Designing a minibinder against a DUF4440 domain-containing protein

How does a small helical protein cover a surface that is partly oily and partly charged? This site on a DUF4440 domain-containing protein mixes aromatic and aliphatic side chains with lysines, arginines and glutamates. A binder has to shield the first group from water without leaving the second buried and unpaired. Every structure here is modelled, and every effect on binding is computed rather than measured.

The target sequence is: MTDAIKKLFEEYEKAFNALEVEKQVALFAEHFISAGPLGSIALGRDEFARMAGKAAQFYRSVGQTSVKILRMDETAISGEYSMVKVRWGATFAKTGNKLIEFDVTYFIQKTGPEPKIIMFIAHQDEERAMKELGLLG

The starting binder, 82 residues long, is: MSELEELREAIEVLMESDHPLIRELGEALKEKFEEELEEGEMSEEEIANYFAVILYIFLQYGGSGERARKVIERAREFVREN

Computed backbone of the complex, before any changes:
Amino acid sequence: MTDAIKKLFEEYEKAFNALEVEKQVALFAEHFISAGPLGSIALGRDEFARMAGKAAQFYRSVGQTSVKILRMDETAISGEYSMVKVRWGATFAKTGNKLIEFDVTYFIQKTGPEPKIIMFIAHQDEERAMKELGLLG
Amino acid sequence: MSELEELREAIEVLMESDHPLIRELGEALKEKFEEELEEGEMSEEEIANYFAVILYIFLQYGGSGERARKVIERAREFVREN
């Protein structure tokens, strides 16, 4: 695990839990890709900051979702890029301490003075996948 | 469909998500939405703020299905217009 990559995700966790939108958004490249089961979209940092800002206001009004890193696995692609799989545990204050685990894979660009997220992929939950197969069957 | 009806439908999509965290957040968003409706009419700006939250939730945690995709596309239009 590269120390700079570890620091990036520790800052992400901290900024998210503290509702520090500017610190959270600063971890992303100026342009990046959000991807997952719904497909992919290209986002700008300013557009993401507006969304995160409104989400922070929402969390302050109803209770915050807190996240913690449960596992991180870095795979170096090259000297300039890494792929990082993170297992997050999340709790929502309104619903108590139920821990919900989910995986996200991040692609990190290391060509600048600090590493930046250029893409993230929300994984398909294995349990949800089996449920959908059963519903179709 | 009015923008308010579109927002109501989008919140229902969150509440029907297979992702348990998205469902919980959808329930909380519905409660807040209904409280604000009881206090009076919602402005276009307030509706856009709800769509920004919905978009953030779907992007952060991932959702599935055609209804969620349509909600994301519509929500992004609101966010870009504001």

Each variant is built on the best design so far, which we call the template, and is compared with it.

We begin with Y56F and I72V. The binder's Tyr56, in helix 3, nestles among target Phe16, Phe48, Met51, Ala52 and Ala55 and hydrogen-bonds to Gln24, while its Ile72, in helix 4, rests on target Leu38. The variant is a comparable predicted binder, so the template stays. Phenylalanine keeps the packing without the hydrogen bond, and valine only grazes Leu38. New contacts elsewhere, including binder Phe58 against Leu38, may compensate.

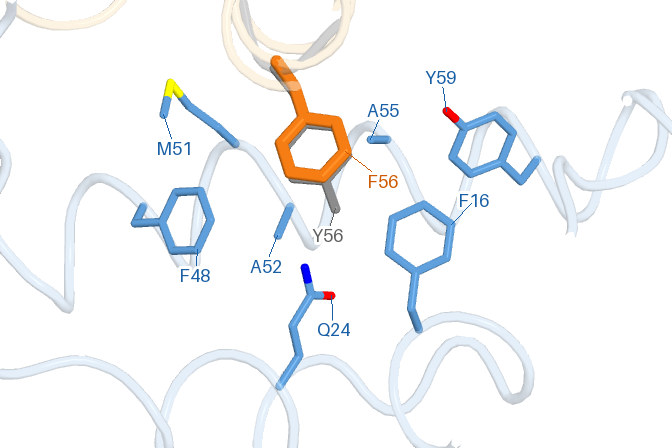
Y56F beside target Phe16, Gln24, Phe48 and Met51, with the old side chain gray, the new one orange and target residues blue. These views use one predicted model apiece and draw its polar contacts as dashes; the text follows the consensus of the predictions, so the two can differ.

Next come E35K and N49D. Glu35, in binder helix 2, has no lasting contact with the target, and Asn49, in helix 3, lies against target Lys54. The result is a better predicted binder, and both swaps enter the template. Asp49 keeps the packing and adds a salt bridge to Lys54, while Lys35 finds no steady partner. The new charge pair is a plausible reason, though neither swap is tested alone.

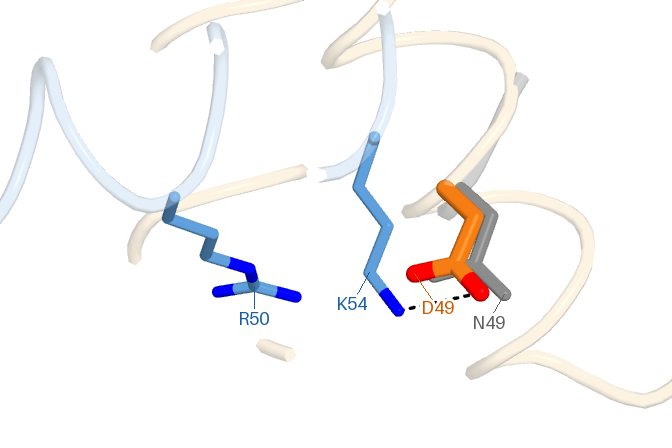
N49D beside target Arg50 and Lys54.

D49E now lengthens the aspartate that pairs with target Lys54. This gives a poorer predicted binder. Glutamate still makes the salt bridge, but binder Val79 and Asn82 lose contacts with target Arg50. Perhaps fitting in the extra methylene nudges the binder, so that reach matters as well as charge.

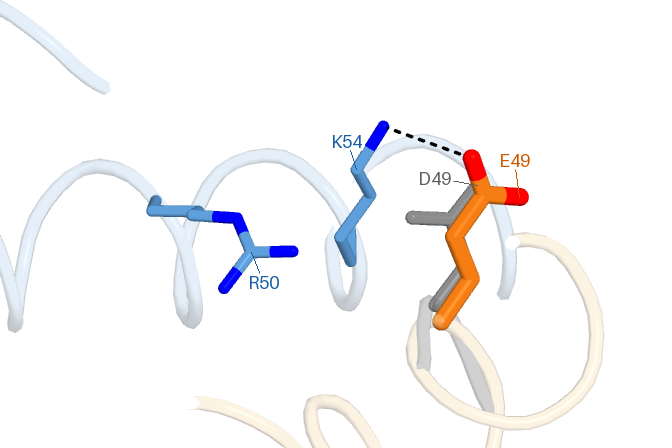
D49E beside target Arg50 and Lys54.

In helix 2, E24L replaces a glutamate that leans on target Phe92 and Thr95. Predicted binding is about the same, and we keep the template. Leucine touches Thr95 but gives up Phe92, so a greasier side chain apparently brings no advantage by itself.

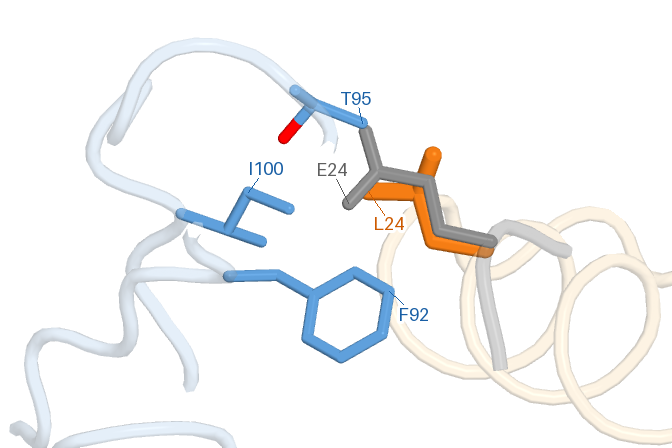
E24L with target Phe92, Thr95 and Ile100.

Consider E31Y with V79I. Binder Glu31 forms a salt bridge with target Lys94, and binder Val79 meets target Arg50 through packing and a backbone hydrogen bond. We get a similar predicted binder and carry neither swap forward. Tyr31 has no steady contact, while Ile79 preserves both interactions. The Lys94 bridge seems dispensable, possibly because water competes well for those charges.

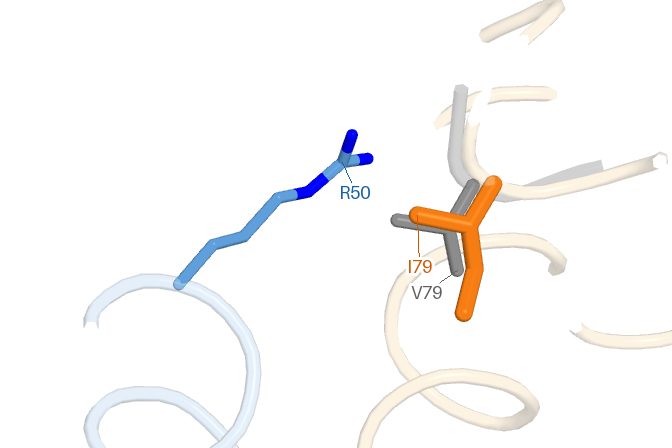
V79I next to target Arg50.

L29M and E31I both alter helix 2, where Leu29 touches target Phe58 and Glu31 pairs with target Lys94. This variant is a far poorer predicted binder. It cannot be placed reliably on the target, so we have no new contacts to read. Since the previous variant tolerates losing the bridge, disturbed packing or a less stable helix is a likelier cause, but either swap could be responsible.

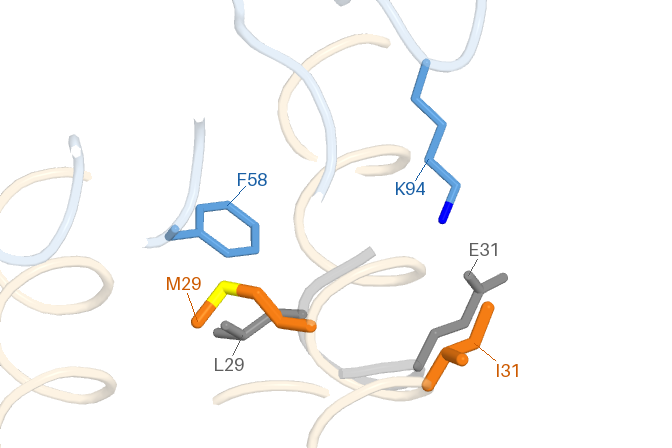
L29M and E31I, overlaid on the template's pose, with target Phe58 and Lys94.

Now take L25I and V53P. Binder Leu25 contacts target Phe92, and binder Val53 contacts target Lys54 and Phe58. A much poorer predicted binder results. It docks differently, with Ile25 on target Ile77 and Pro53 on target His123. Proline lacks the amide hydrogen that a helix relies on and may distort helix 3, although its effect is not isolated.

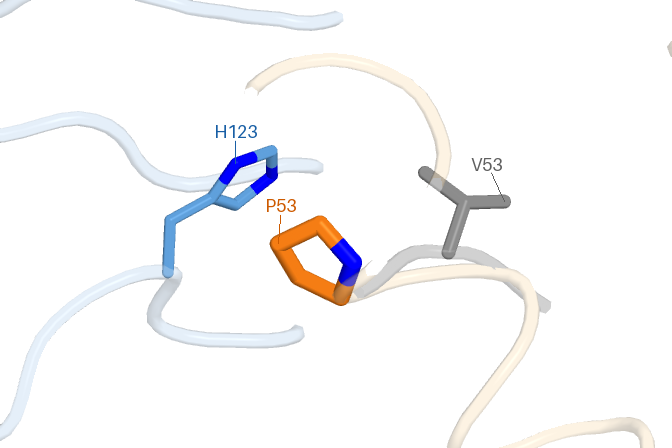
V53P near target His123, with the template overlaid on the variant's pose.

H19A and E24W change a loop histidine that brushes target Ile100, Phe102 and Asp125, and the glutamate lying on target Phe92 and Thr95. Together they make a far poorer predicted binder. Ala19 has no steady partner. Trp24 keeps both neighbors and reaches target Val62, but the binder shifts, and its Pro20, Leu21 and Ala28 each lose a contact. The bulky indole may wedge the surfaces apart, or the histidine may be missed.

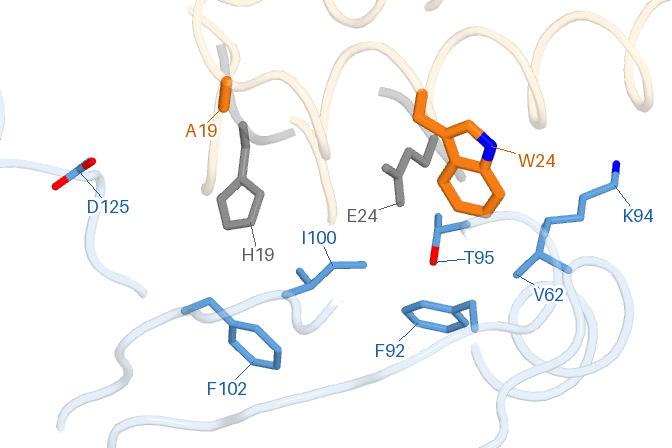
E24W and H19A among target Val62, Phe92, Thr95, Ile100, Phe102 and Asp125.

Back in helix 3, we have A52V and L59F. Ala52 sits against target Met51 and Lys54, and Leu59 against target Ser34, Ile41 and Met51. The pair yields a poorer predicted binder. Valine holds the same partners, but phenylalanine retains only Ile41, and binder Tyr56 loses target Phe16. Both swaps add volume, which suggests that this face has little room to spare.

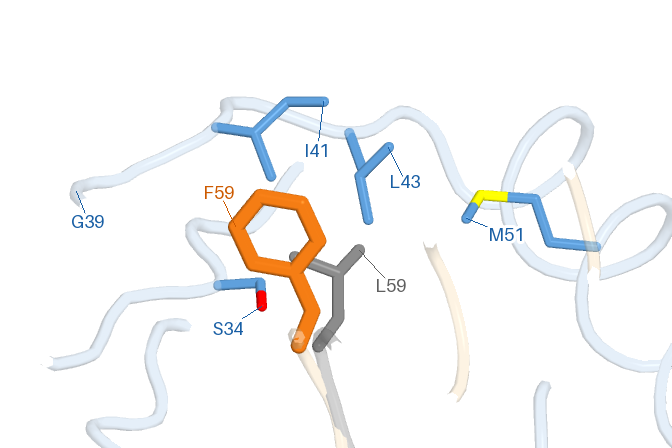
L59F with target Ser34, Ile41 and Met51.

H19K revisits the histidine that skims target Ile100, Phe102 and Asp125, while A68L enlarges a helix 4 alanine touching target Leu38. This is a much poorer predicted binder. Lys19 only grazes Asp125. Leu68 still meets Leu38, but binder Ile72 no longer does. Crowding around Leu38 could explain the result, as could removing the histidine.

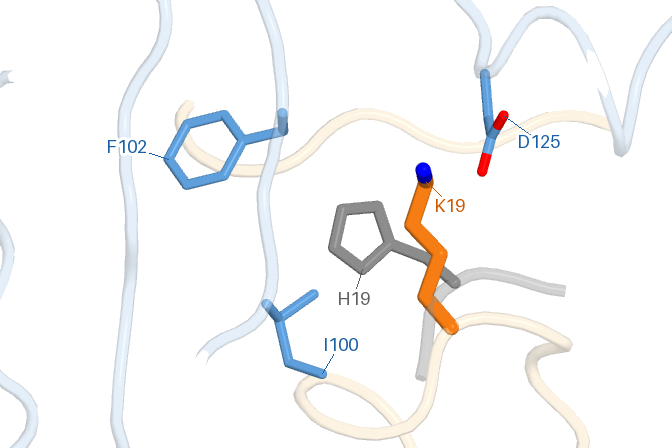
H19K near target Ile100, Phe102 and Asp125.

Y61H swaps the helix 3 ring that rests on target Phe102. The variant comes out a poorer predicted binder. Histidine keeps Phe102 and adds a hydrogen bond to target Tyr59, but helix 2 rearranges its contacts, gaining some while losing others with target Thr65, Phe92 and Ile100. The larger tyrosine ring may seat this region better.

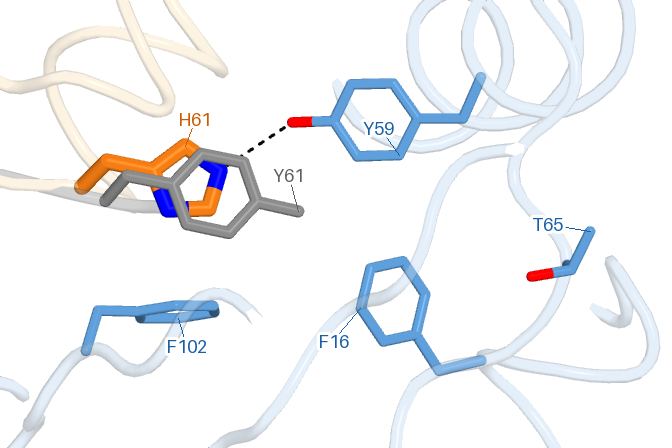
Y61H with target Phe16, Tyr59, Thr65 and Phe102.

In helix 4, R80M replaces an arginine that forms a salt bridge with target Glu47. We obtain a poorer predicted binder. Methionine touches Glu47 but cannot balance its charge, and binder Arg76 loses its own bridge to that residue. Leaving the carboxylate unpaired is the likely cost.

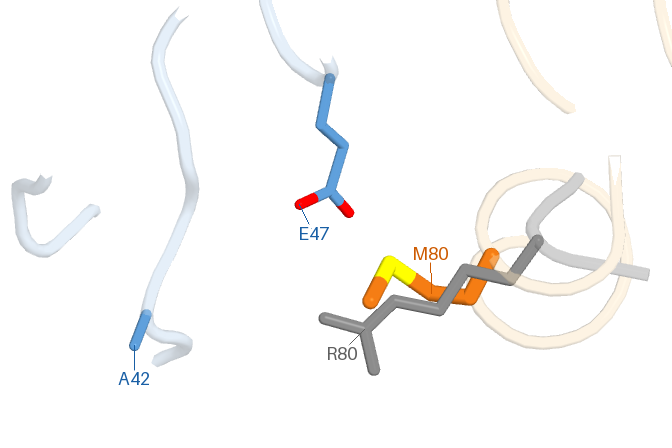
R80M beside target Ala42 and Glu47.

G62Y puts a ring on a binder loop glycine that lightly touches target Pro37 and Ala122. The outcome is a far poorer predicted binder, with no dependable placement from which to read contacts. The loop may need glycine's backbone freedom, or there may be no space for tyrosine.

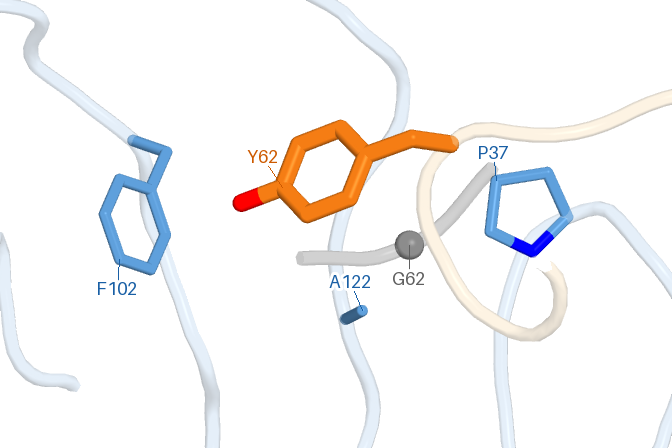
G62Y, overlaid on the template's pose, with target Pro37, Phe102 and Ala122.

E24A trims the glutamate that lies against target Phe92 and Thr95. This variant is a better predicted binder and becomes the template. Alanine retains Phe92, binder His19 gains target Arg128, and binder Leu21 lets go of target Ile100. Leucine also removes the charge here without benefit, so alanine's small size and its taste for helices are likelier explanations.

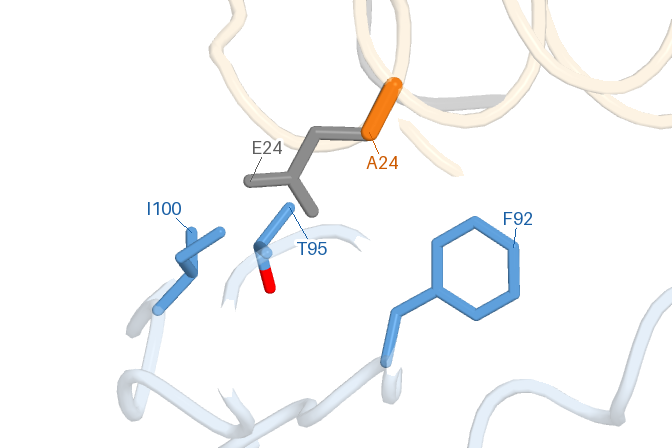
E24A with target Phe92, Thr95 and Ile100.

On that template, E31W replaces the partner of target Lys94, and G65Y replaces a loop glycine that skims target Leu38. The combination is a much poorer predicted binder. Trp31 settles on target Val62, Tyr65 still hardly reaches Leu38, and the contact between binder His19 and target Arg128 disappears. Either large ring might disturb the fit, and the contacts do not tell us which.

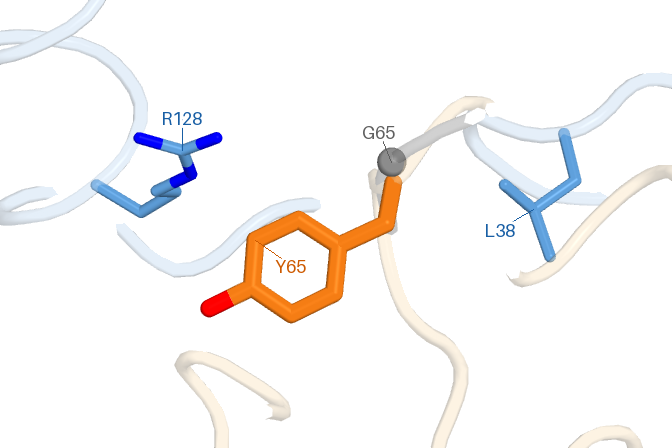
G65Y near target Leu38 and Arg128.

Q60M alters a helix 3 glutamine in faint contact with target Tyr12, Gln24, Phe48, Phe102 and Phe120. It is a roughly equivalent predicted binder, so the template stands. Methionine packs against Phe48, as suits an oily side chain, and other contacts appear, while binder Leu59 loses target Ser34. The contacts do not explain why these gains bring no benefit.

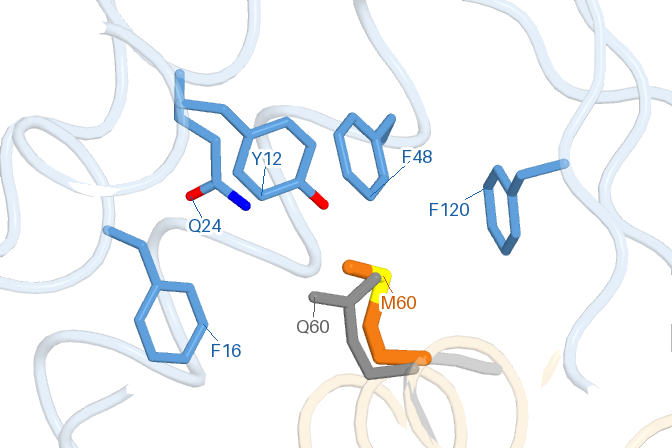
Q60M among target Tyr12, Phe16, Gln24, Phe48 and Phe120.

The best design overall therefore carries E24A, E35K and N49D. It is a better predicted binder than the starting design, and its interface is modelled with confidence.

Its sequence is: MSELEELREAIEVLMESDHPLIRALGEALKEKFEKELEEGEMSEEEIADYFAVILYIFLQYGGSGERARKVIERAREFVREN

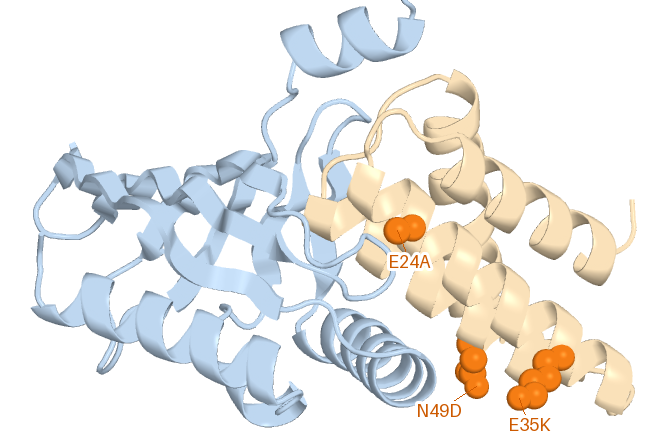
The whole final complex, with the target pale blue, the binder pale orange and the side chains changed by E24A, E35K and N49D as orange spheres.

So what does this target want? The predictions favor a closely fitted hydrophobic center on binder helix 3: an aromatic ring at 56 among target Phe16, Phe48 and Met51, leucine at 59 against target Ile41 and Met51, and tyrosine over histidine at 61 against target Phe102. On either side, binder Leu25 and Leu29 cover target Phe92 and Phe58, and binder Ala68 and Ile72 cover target Leu38.

Around that center, they favor alanine at binder position 24, aspartate over glutamate at 49 facing target Lys54, and arginine at 80, alongside Arg76, facing target Glu47. The salt bridge to target Lys94 appears optional. They disfavor a large ring in place of binder Gly62. Less certainly, because those swaps come in pairs, they also argue against proline in helix 3, replacing His19, and adding bulk where the binder already fits closely.